How does a small protein cover a surface that mixes a strand's hydrogen-bonding backbone with oily side chains and scattered positive charges? That is the problem at this site on a glycosyltransferase family 2 protein from Campylobacter coli. Polar groups that give up water need new partners, while nonpolar ones need a matching shape.

Target sequence: MEIKYDVSIIVPVYNRENLIKPCIDSINAQTLDKSRWEVIFVDDASTDGSVEVIEKLINENINYRIIKREIPSGNASAPRNEGIKASLGKYVFFFGLR

Starting minibinder, 82 residues: ETKEEALEDFKRIVKSMEGLGSAGTFEVESLEVYEEDGEIRILLIAYYESGYDLEDLSKEEQEKYAKEFQDAVFKLIEEALQ

A model of the two together, with the target as the first chain:
């Protein structure tokens, strides 16, 4: 796999529709050169509006992907590993909310 | 760059996270330097710990928590891009 970005940000998502909006607003507000970073959302089979909020609000100029899992994993390891595997950044930052 | 140089740059970046956030604490679970397809890659696995169950936070507290989280993430990106 060829490295395309300096940084990949992996964001796990599970039933976080209220928390994800402020996160998207902050991502949208960033002025860093957008060609240098990507965001990978990994949805662990959310049952609320989390994915819809991401899709509705994320700026189209941001390099992002949404990976939707069909079955919740019950832990953070599987969504994390899927995000890392999909990433094309030299730096891979996984940030979980706990 | 060498693996050693990449690791030192990354330690500097992780150190810049110290003292960030008032709603919680950044905790590094793992930091790895590895090689994939001839490229050196750096993996950070970190969590922003609120010290509370997120469902117990007020909406106002959740918004502050989310903002501080994202601000710190982008601070790390800025450090990585320097």
């Amino acid at each position: 796999m060829e490295i395309k970005y300096d940084v990949s940000i992996i964001v796990p998502v599970y039933n976080r529709e209220n928390l994800i909006k402020p996160c998207i607003d902050s991502i949208n507000a960033q002025t860093l050169d957008k060609s240098r970073w990507e965001v990978i959302f990994v949805d662990d089979a959310s049952t609320d509006g989390s994915v819809e909020v991401i899709e509705k609000l994320i700026n189209e100029n941001i390099n992002y992907r949404i990976i939707k899992r069909e079955i919740p994993s019950g832990n953070a390891s599987a969504p994390r590993n899927e995000g890392i595997k999909a990433s094309l950044g030299k730096y891979v930052f996984f940030f979980g909310l706990r | 760059e060498t693996k050693e140089e990449a690791l030192e740059d990354f330690k500097r970046i992780v150190k810049s996270m110290e003292g960030l956030g008032s709603a919680g604490t950044f905790e590094v679970e793992s930091l790895e330097v590895y090689e994939e397809d001839g490229e050196i890659r750096i993996l950070l696995i970190a969590y922003y710990e609120s010290g509370y169950d997120l469902e117990d936070l007020s909406k106002e507290e959740q918004e502050k928590y989310a903002k501080e989280f994202q601000d710190a993430v982008f601070k790390l990106i800025e450090e990585a891009l320097q």

The binder's second strand pairs with the target from Lys90 to Arg98, and its second helix lies across that strand and the target's helix around Cys23. All structures and outcomes here are computer predictions, not measurements. Each mutant is made from and compared with the current lead, initially the starting design.

What is the expected effect on binding of Glu1→Phe, Met17→Glu and Glu49→Lys?

It is likely impaired. Binder Glu49, at the end of the second strand, forms a salt bridge with target Arg98, whereas lysine only grazes that arginine and may be repelled by it. Binder positions 1 and 17 also lose faint contacts with target Lys90 and Phe95, so the blame cannot be assigned to one change.

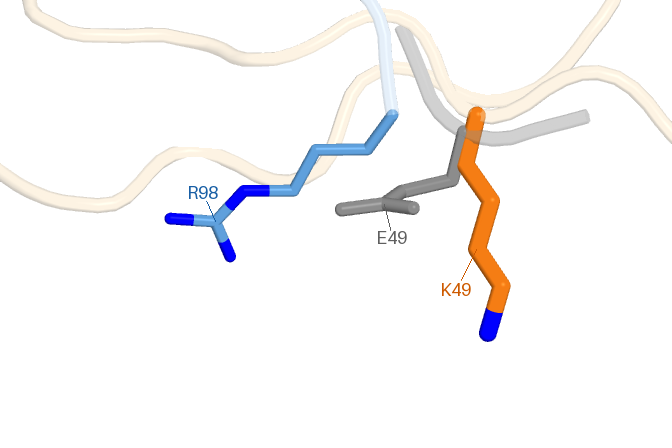
Glu49→Lys beside target Arg98, with the old side chain in gray, the new one in orange and target residues in blue. In every panel, a dashed line is a polar contact in that particular model; the text goes by what most predictions agree on, which may be fewer bonds.

Can the mutant with Ile40→Tyr and Ser50→Gln out-bind the current lead?

No, it is predicted to fall short. On the binder's second strand, Tyr40 rests against target Lys90, which isoleucine hardly reaches. In the following loop, Gln50 keeps the backbone pairing with target Arg98 but lacks serine's additional hydrogen bond to that backbone. This loss may outweigh the new contact, though the changes are not separated.

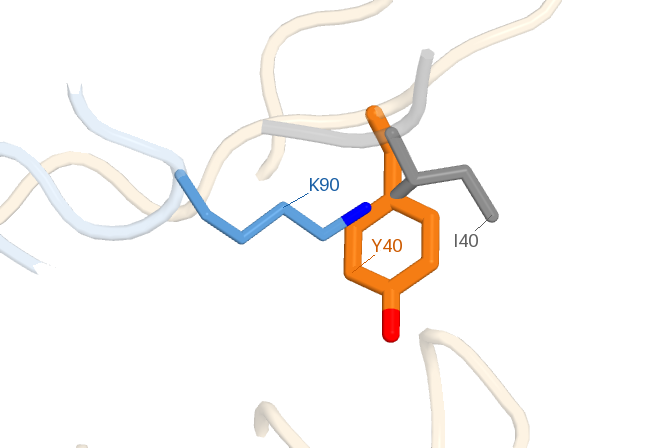
Ile40→Tyr beside target Lys90.

Is binding better after Glu32→Asp, or not?

Not better; it is predicted to be about the same, and the change is not kept. Neither acid at this position in the binder's first strand contacts the target steadily. Binder Asp37 loses a hydrogen bond to the backbone of target Met1, apparently at little cost.

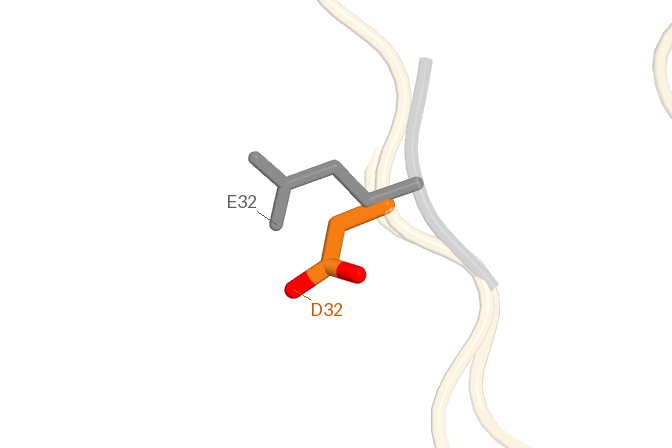
Glu32→Asp, with no target residue near enough to draw.

If only mutants that improve binding are worth keeping, does Glu63→Ile qualify?

It doesn't; predicted binding goes down. Isoleucine in the binder's second helix settles against target Pro22, which glutamate merely brushes, while binder Ile42 loses its packing against target Lys90. These contacts do not clearly explain the decline, but added nonpolar contact is evidently no guarantee of a gain.

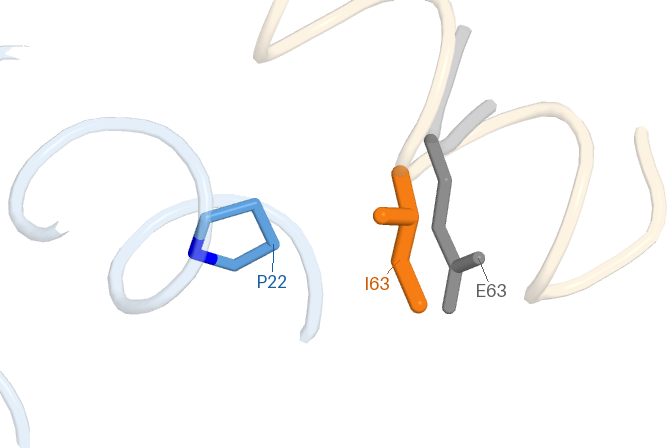
Glu63→Ile beside target Pro22.

Is binding lost with Glu29→Tyr?

Yes, modelled binding declines sharply. Glu29, on the binder's first strand, makes a salt bridge with target Arg80, and neutral tyrosine finds no lasting partner. Binder Phe10 also parts from target Tyr91. Since this change comes alone, it suggests that the charge pair matters considerably.

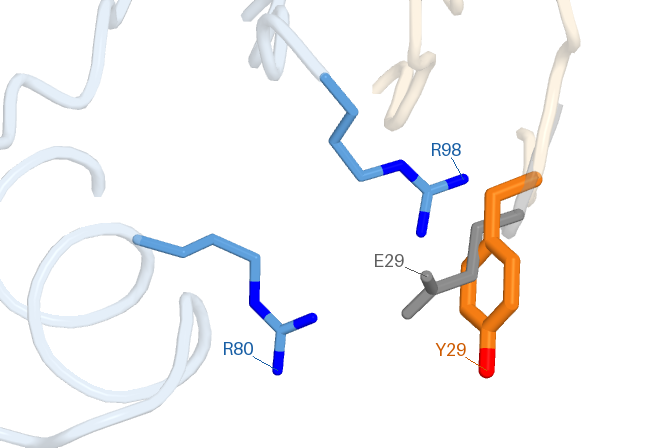
Glu29→Tyr with target Arg80 and Arg98.

After Phe10→Ile, Met17→Tyr and Leu44→Trp, does binding go down?

Yes, it is predicted to drop steeply. No reliable bound arrangement emerges, so the new contacts cannot be read. In the current lead, binder Leu44 sits mid-strand against target Phe93 and Phe95, while first-helix Phe10 meets target Tyr91 and Phe93, and binder Met17 skims target Phe95. Bulky tryptophan may crowd this aromatic patch, although any of the changes could contribute.

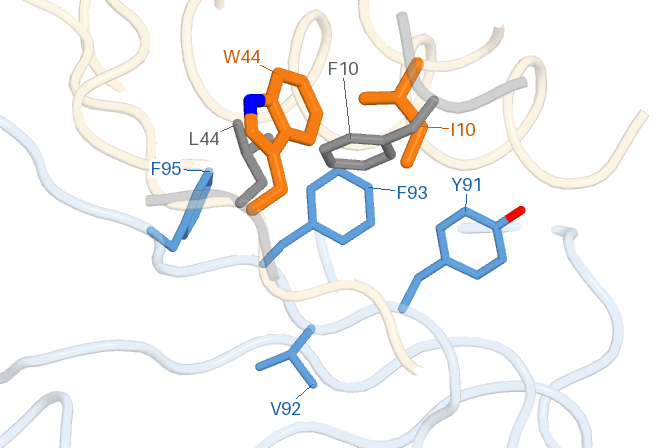
Leu44→Trp and Phe10→Ile with target Tyr91, Val92, Phe93 and Phe95.

How is binding expected to fare with Glu39→Ile, Tyr47→Leu and Gln70→Asn?

It is likely much impaired. On the binder's pairing strand, Tyr47 spans target Phe94, Gly96 and Arg98, but leucine reaches only Gly96; position 39 still meets target Ile3. In the second helix, the shorter Asn70 hydrogen-bonds to the backbone of target Cys23 but gives up Ile27. Binder Glu29 also loses its bridge to target Arg80. Reduced coverage and the broken charge pair are both plausible causes.

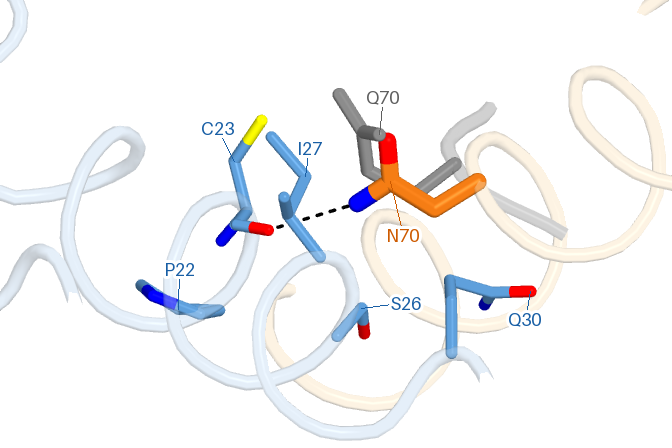
Gln70→Asn with target Pro22, Cys23, Ser26, Ile27 and Gln30.

Can Glu49→Asp together with Gln70→Met out-bind the current lead?

Yes, by prediction it can, and this mutant becomes the current lead. Binder Met70 lies against target Cys23, Ser26 and Ile27 just as glutamine does, and a nonpolar chain of similar length may suit that partly oily surface better. Binder Asp49 stays against target Arg98 without the salt bridge, so that particular bridge seems dispensable. Neither change can be credited alone.

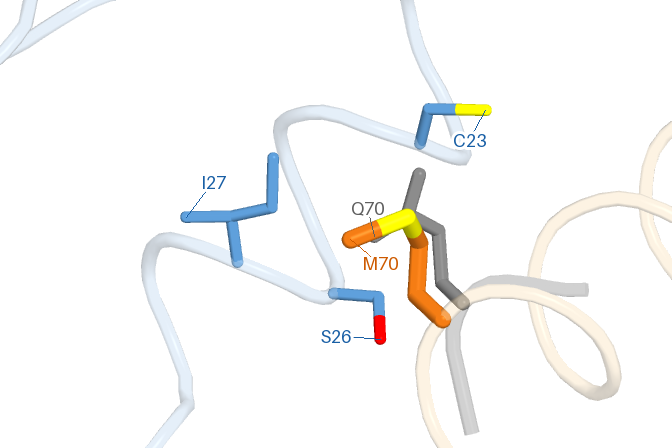
Gln70→Met with target Cys23, Ser26 and Ile27.

Is binding any better after Glu29→Asp, Leu44→Met and Ile77→Met?

No, it is computed to be worse. Binder Asp29 keeps the charge but loses target Arg80, presumably because it is too short. Met44 preserves leucine's contacts, while Met77 in the binder's second helix trades target Ile9 and Phe93 for Trp37. Binder Ser50 also loses its hydrogen bonds to target Arg98, leaving several possible causes.

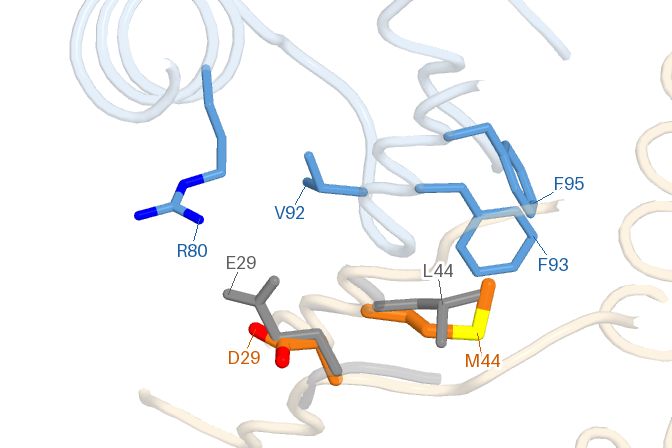
Leu44→Met and Glu29→Asp with target Arg80, Val92, Phe93 and Phe95.

With room only for improvements, does Leu44→Ile earn a place?

It doesn't; expected binding falls. The binder's backbone still pairs with target Val92 and Phe94, but the side chain now touches Phe93 without Phe95. Binder Asp49 and Ser50 also loosen their hold on target Arg98. Isoleucine is as large as leucine but branches nearer the backbone, so shape appears to matter here.

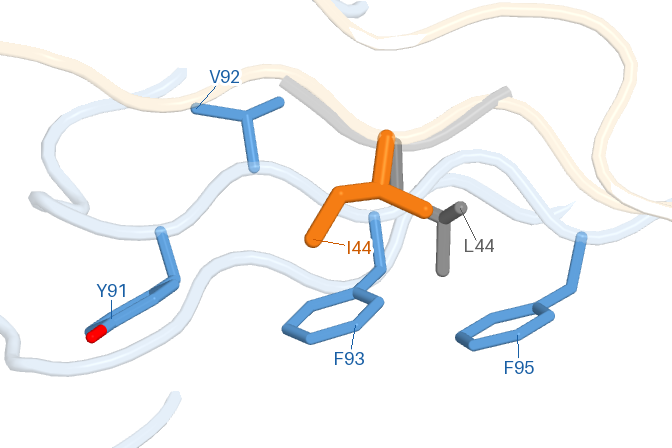
Leu44→Ile with target Tyr91, Val92, Phe93 and Phe95.

Do Tyr48→Leu, Ser50→Asp and Glu63→Leu cost any binding?

Yes, the predicted decline is large. Binder Leu48 gains contact with target Leu97 but loses the backbone pairing with Arg98, and binder positions 50 and 54 let go of that arginine too. Leu63, like the glutamate it replaces, touches target Pro22. The end of the paired strand seems to fray, though no single change can be blamed.

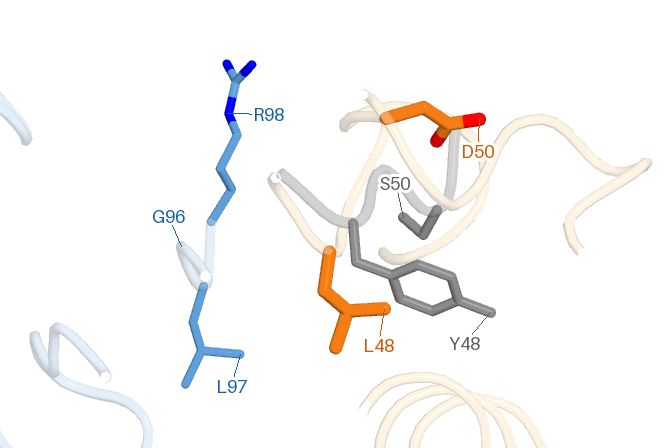
Tyr48→Leu and Ser50→Asp with target Gly96, Leu97 and Arg98.

Does binding to the target go down after Glu63→Trp?

Yes, it is modelled as weaker. Tryptophan retains the contact with target Pro22. Elsewhere, despite some new packing, binder Ser50 loses its hydrogen bonds to target Arg98 and binder Phe10 leaves target Tyr91. Isoleucine, leucine and tryptophan at 63 all appear in poorer mutants, suggesting that this position prefers a polar residue, perhaps because it remains partly in water.

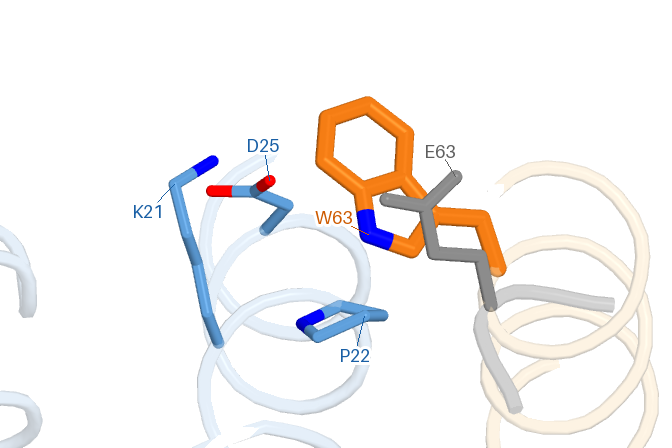
Glu63→Trp with target Lys21, Pro22 and Asp25.

What outcome is expected from Ser50→Phe, Leu54→Ile and Leu76→Asp?

Binding is likely far weaker. In the binder's loop, Phe50 lacks serine's hydrogen bonds to target Arg98, and Ile54 abandons target Arg16, Leu97 and Arg98. In the second helix, Asp76 loses leucine's contact with target Phe93, as one might expect of a charge facing an oily ring. The damage may come from either region or both.

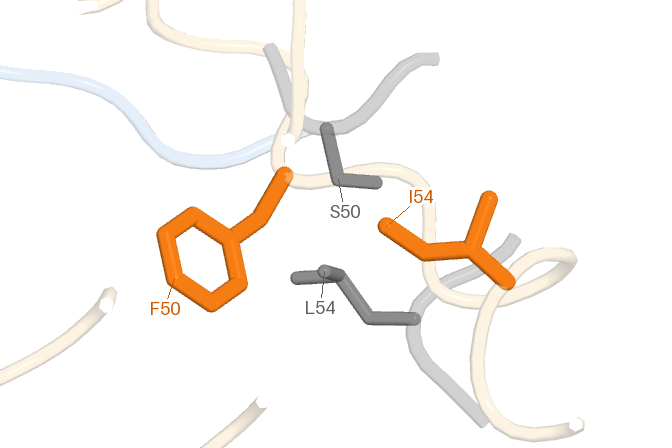
Leu54→Ile and Ser50→Phe, with the old binder laid onto the new pose and no target residue near enough to draw.

Can a mutant carrying Tyr47→Gln and Asp49→Met beat the current lead?

No, its predicted binding falls short. Binder Gln47 keeps target Gly96 but loses Phe94 and Arg98, as leucine does there. Met49 still touches target Arg98, but binder Glu27 loses its salt bridge to it. Both replacements of Tyr47 hint that a broad ring covers this stretch best, though neither is tested alone.

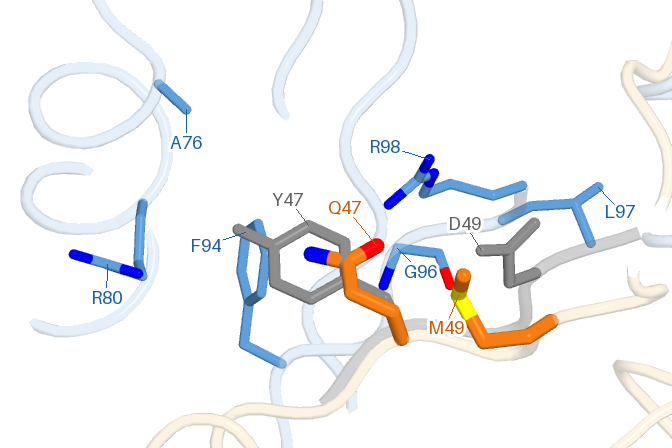
Tyr47→Gln and Asp49→Met with target residues including Phe94, Gly96 and Arg98.

Is binding better with Phe10→Ile, Ile40→Leu and Glu79→Lys, or not?

Better, the prediction says, and all three changes pass into the current lead. The smaller Ile10 leaves target Tyr91 and Phe93, while neighboring binder Asp9 gains a salt bridge with target Lys90 and a hydrogen bond and packing with Tyr91. Binder position 40 still scarcely reaches target Lys90, and position 79 has no steady contact either way. Asp9's gains may explain the result, which comes even though binder Ser50 loses its bonds to target Arg98.

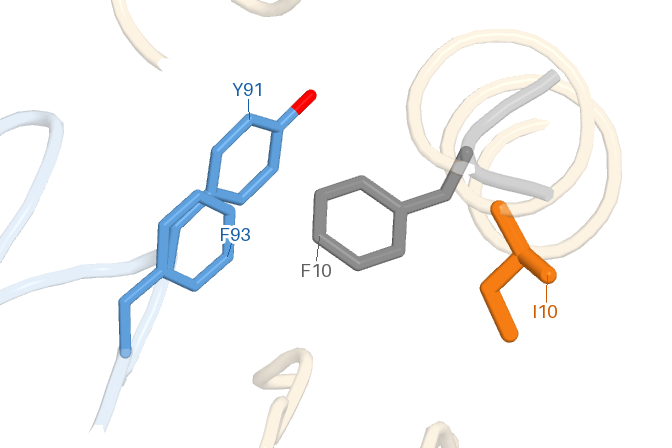
Phe10→Ile with target Tyr91 and Phe93.

If only gains count, do Glu27→Val, Ser30→Glu and Ser50→Thr make the cut?

They don't; computed binding is about flat. On the binder's first strand, Val27 gains contact with target Arg98, while position 30 remains without a partner. Thr50, like serine in the current lead, only brushes that arginine. Binder Asp49 gains a salt bridge to it, but binder Tyr65 loses a hydrogen bond to its backbone, so gains and losses may cancel.

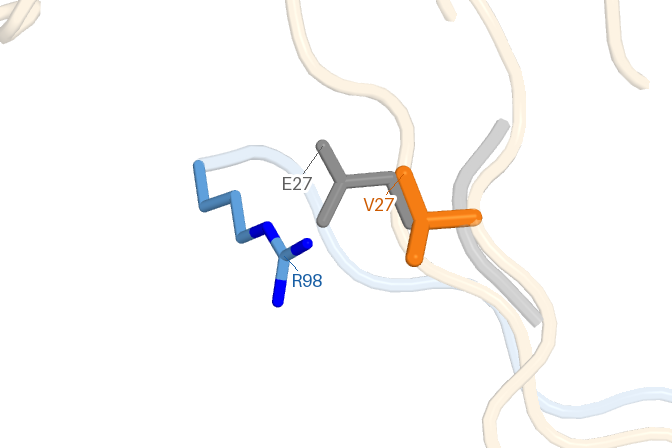
Glu27→Val beside target Arg98.

Is binding lost with Ala72→Leu?

No, a gain is predicted, and the change is kept. Neither residue at this position in the binder's second helix holds a contact with the target. Binder Ile10 now meets target Tyr91 and binder Ser50 recovers its bonds to target Arg98, while Asp9 gives up its recent contacts. The effect seems indirect, perhaps through the binder's own packing.

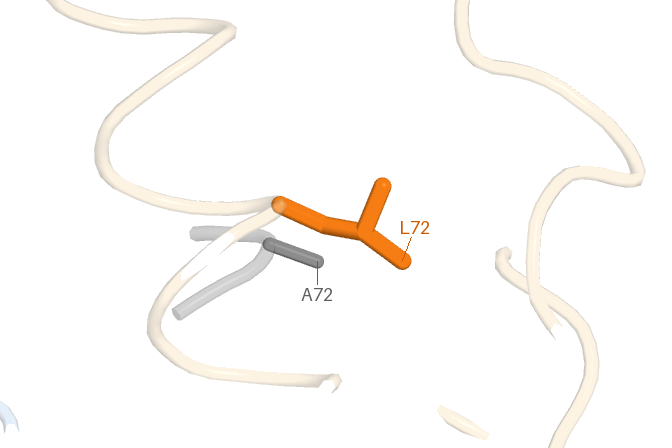
Ala72→Leu, with no target residue near enough to draw.

Which design comes out best overall?

It carries Phe10→Ile, Ile40→Leu, Glu49→Asp, Gln70→Met, Ala72→Leu and Glu79→Lys. It is predicted to bind far better than the start, with a confidently modelled interface.

Final sequence: ETKEEALEDIKRIVKSMEGLGSAGTFEVESLEVYEEDGELRILLIAYYDSGYDLEDLSKEEQEKYAKEFMDLVFKLIEKALQ

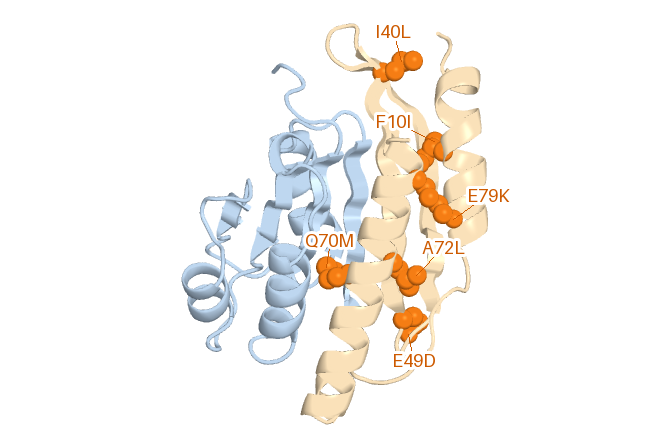
The whole final complex, with the target in pale blue, the binder in pale orange and side chains that differ from the start as orange spheres.

So what does this target want from a binder?

The predictions favor binder residues 42 to 50 pairing backbone to backbone along target Lys90 to Arg98. That stretch does best with leucine at 44 against target Phe93 and Phe95, probably tyrosine at 47 across target Phe94, Gly96 and Arg98, and, less certainly, an acid at 49 and a small hydroxyl-bearing residue at 50. Beside it, they favor a glutamate at binder position 29 that can reach target Arg80.

Binder Leu54 and the second helix's Phe69, Met70, Val73, Phe74, Leu76, Ile77 and Leu81 supply nonpolar cover, although their separate contributions are untested, and Leu72 appears to help from outside the interface. The predictions argue against hydrophobic replacements for binder Glu63, a different shape at 44 and loss of the acid's reach or charge at 29. Mutants with several changes also caution against a charge at 76 and against detaching the loop that follows the paired strand.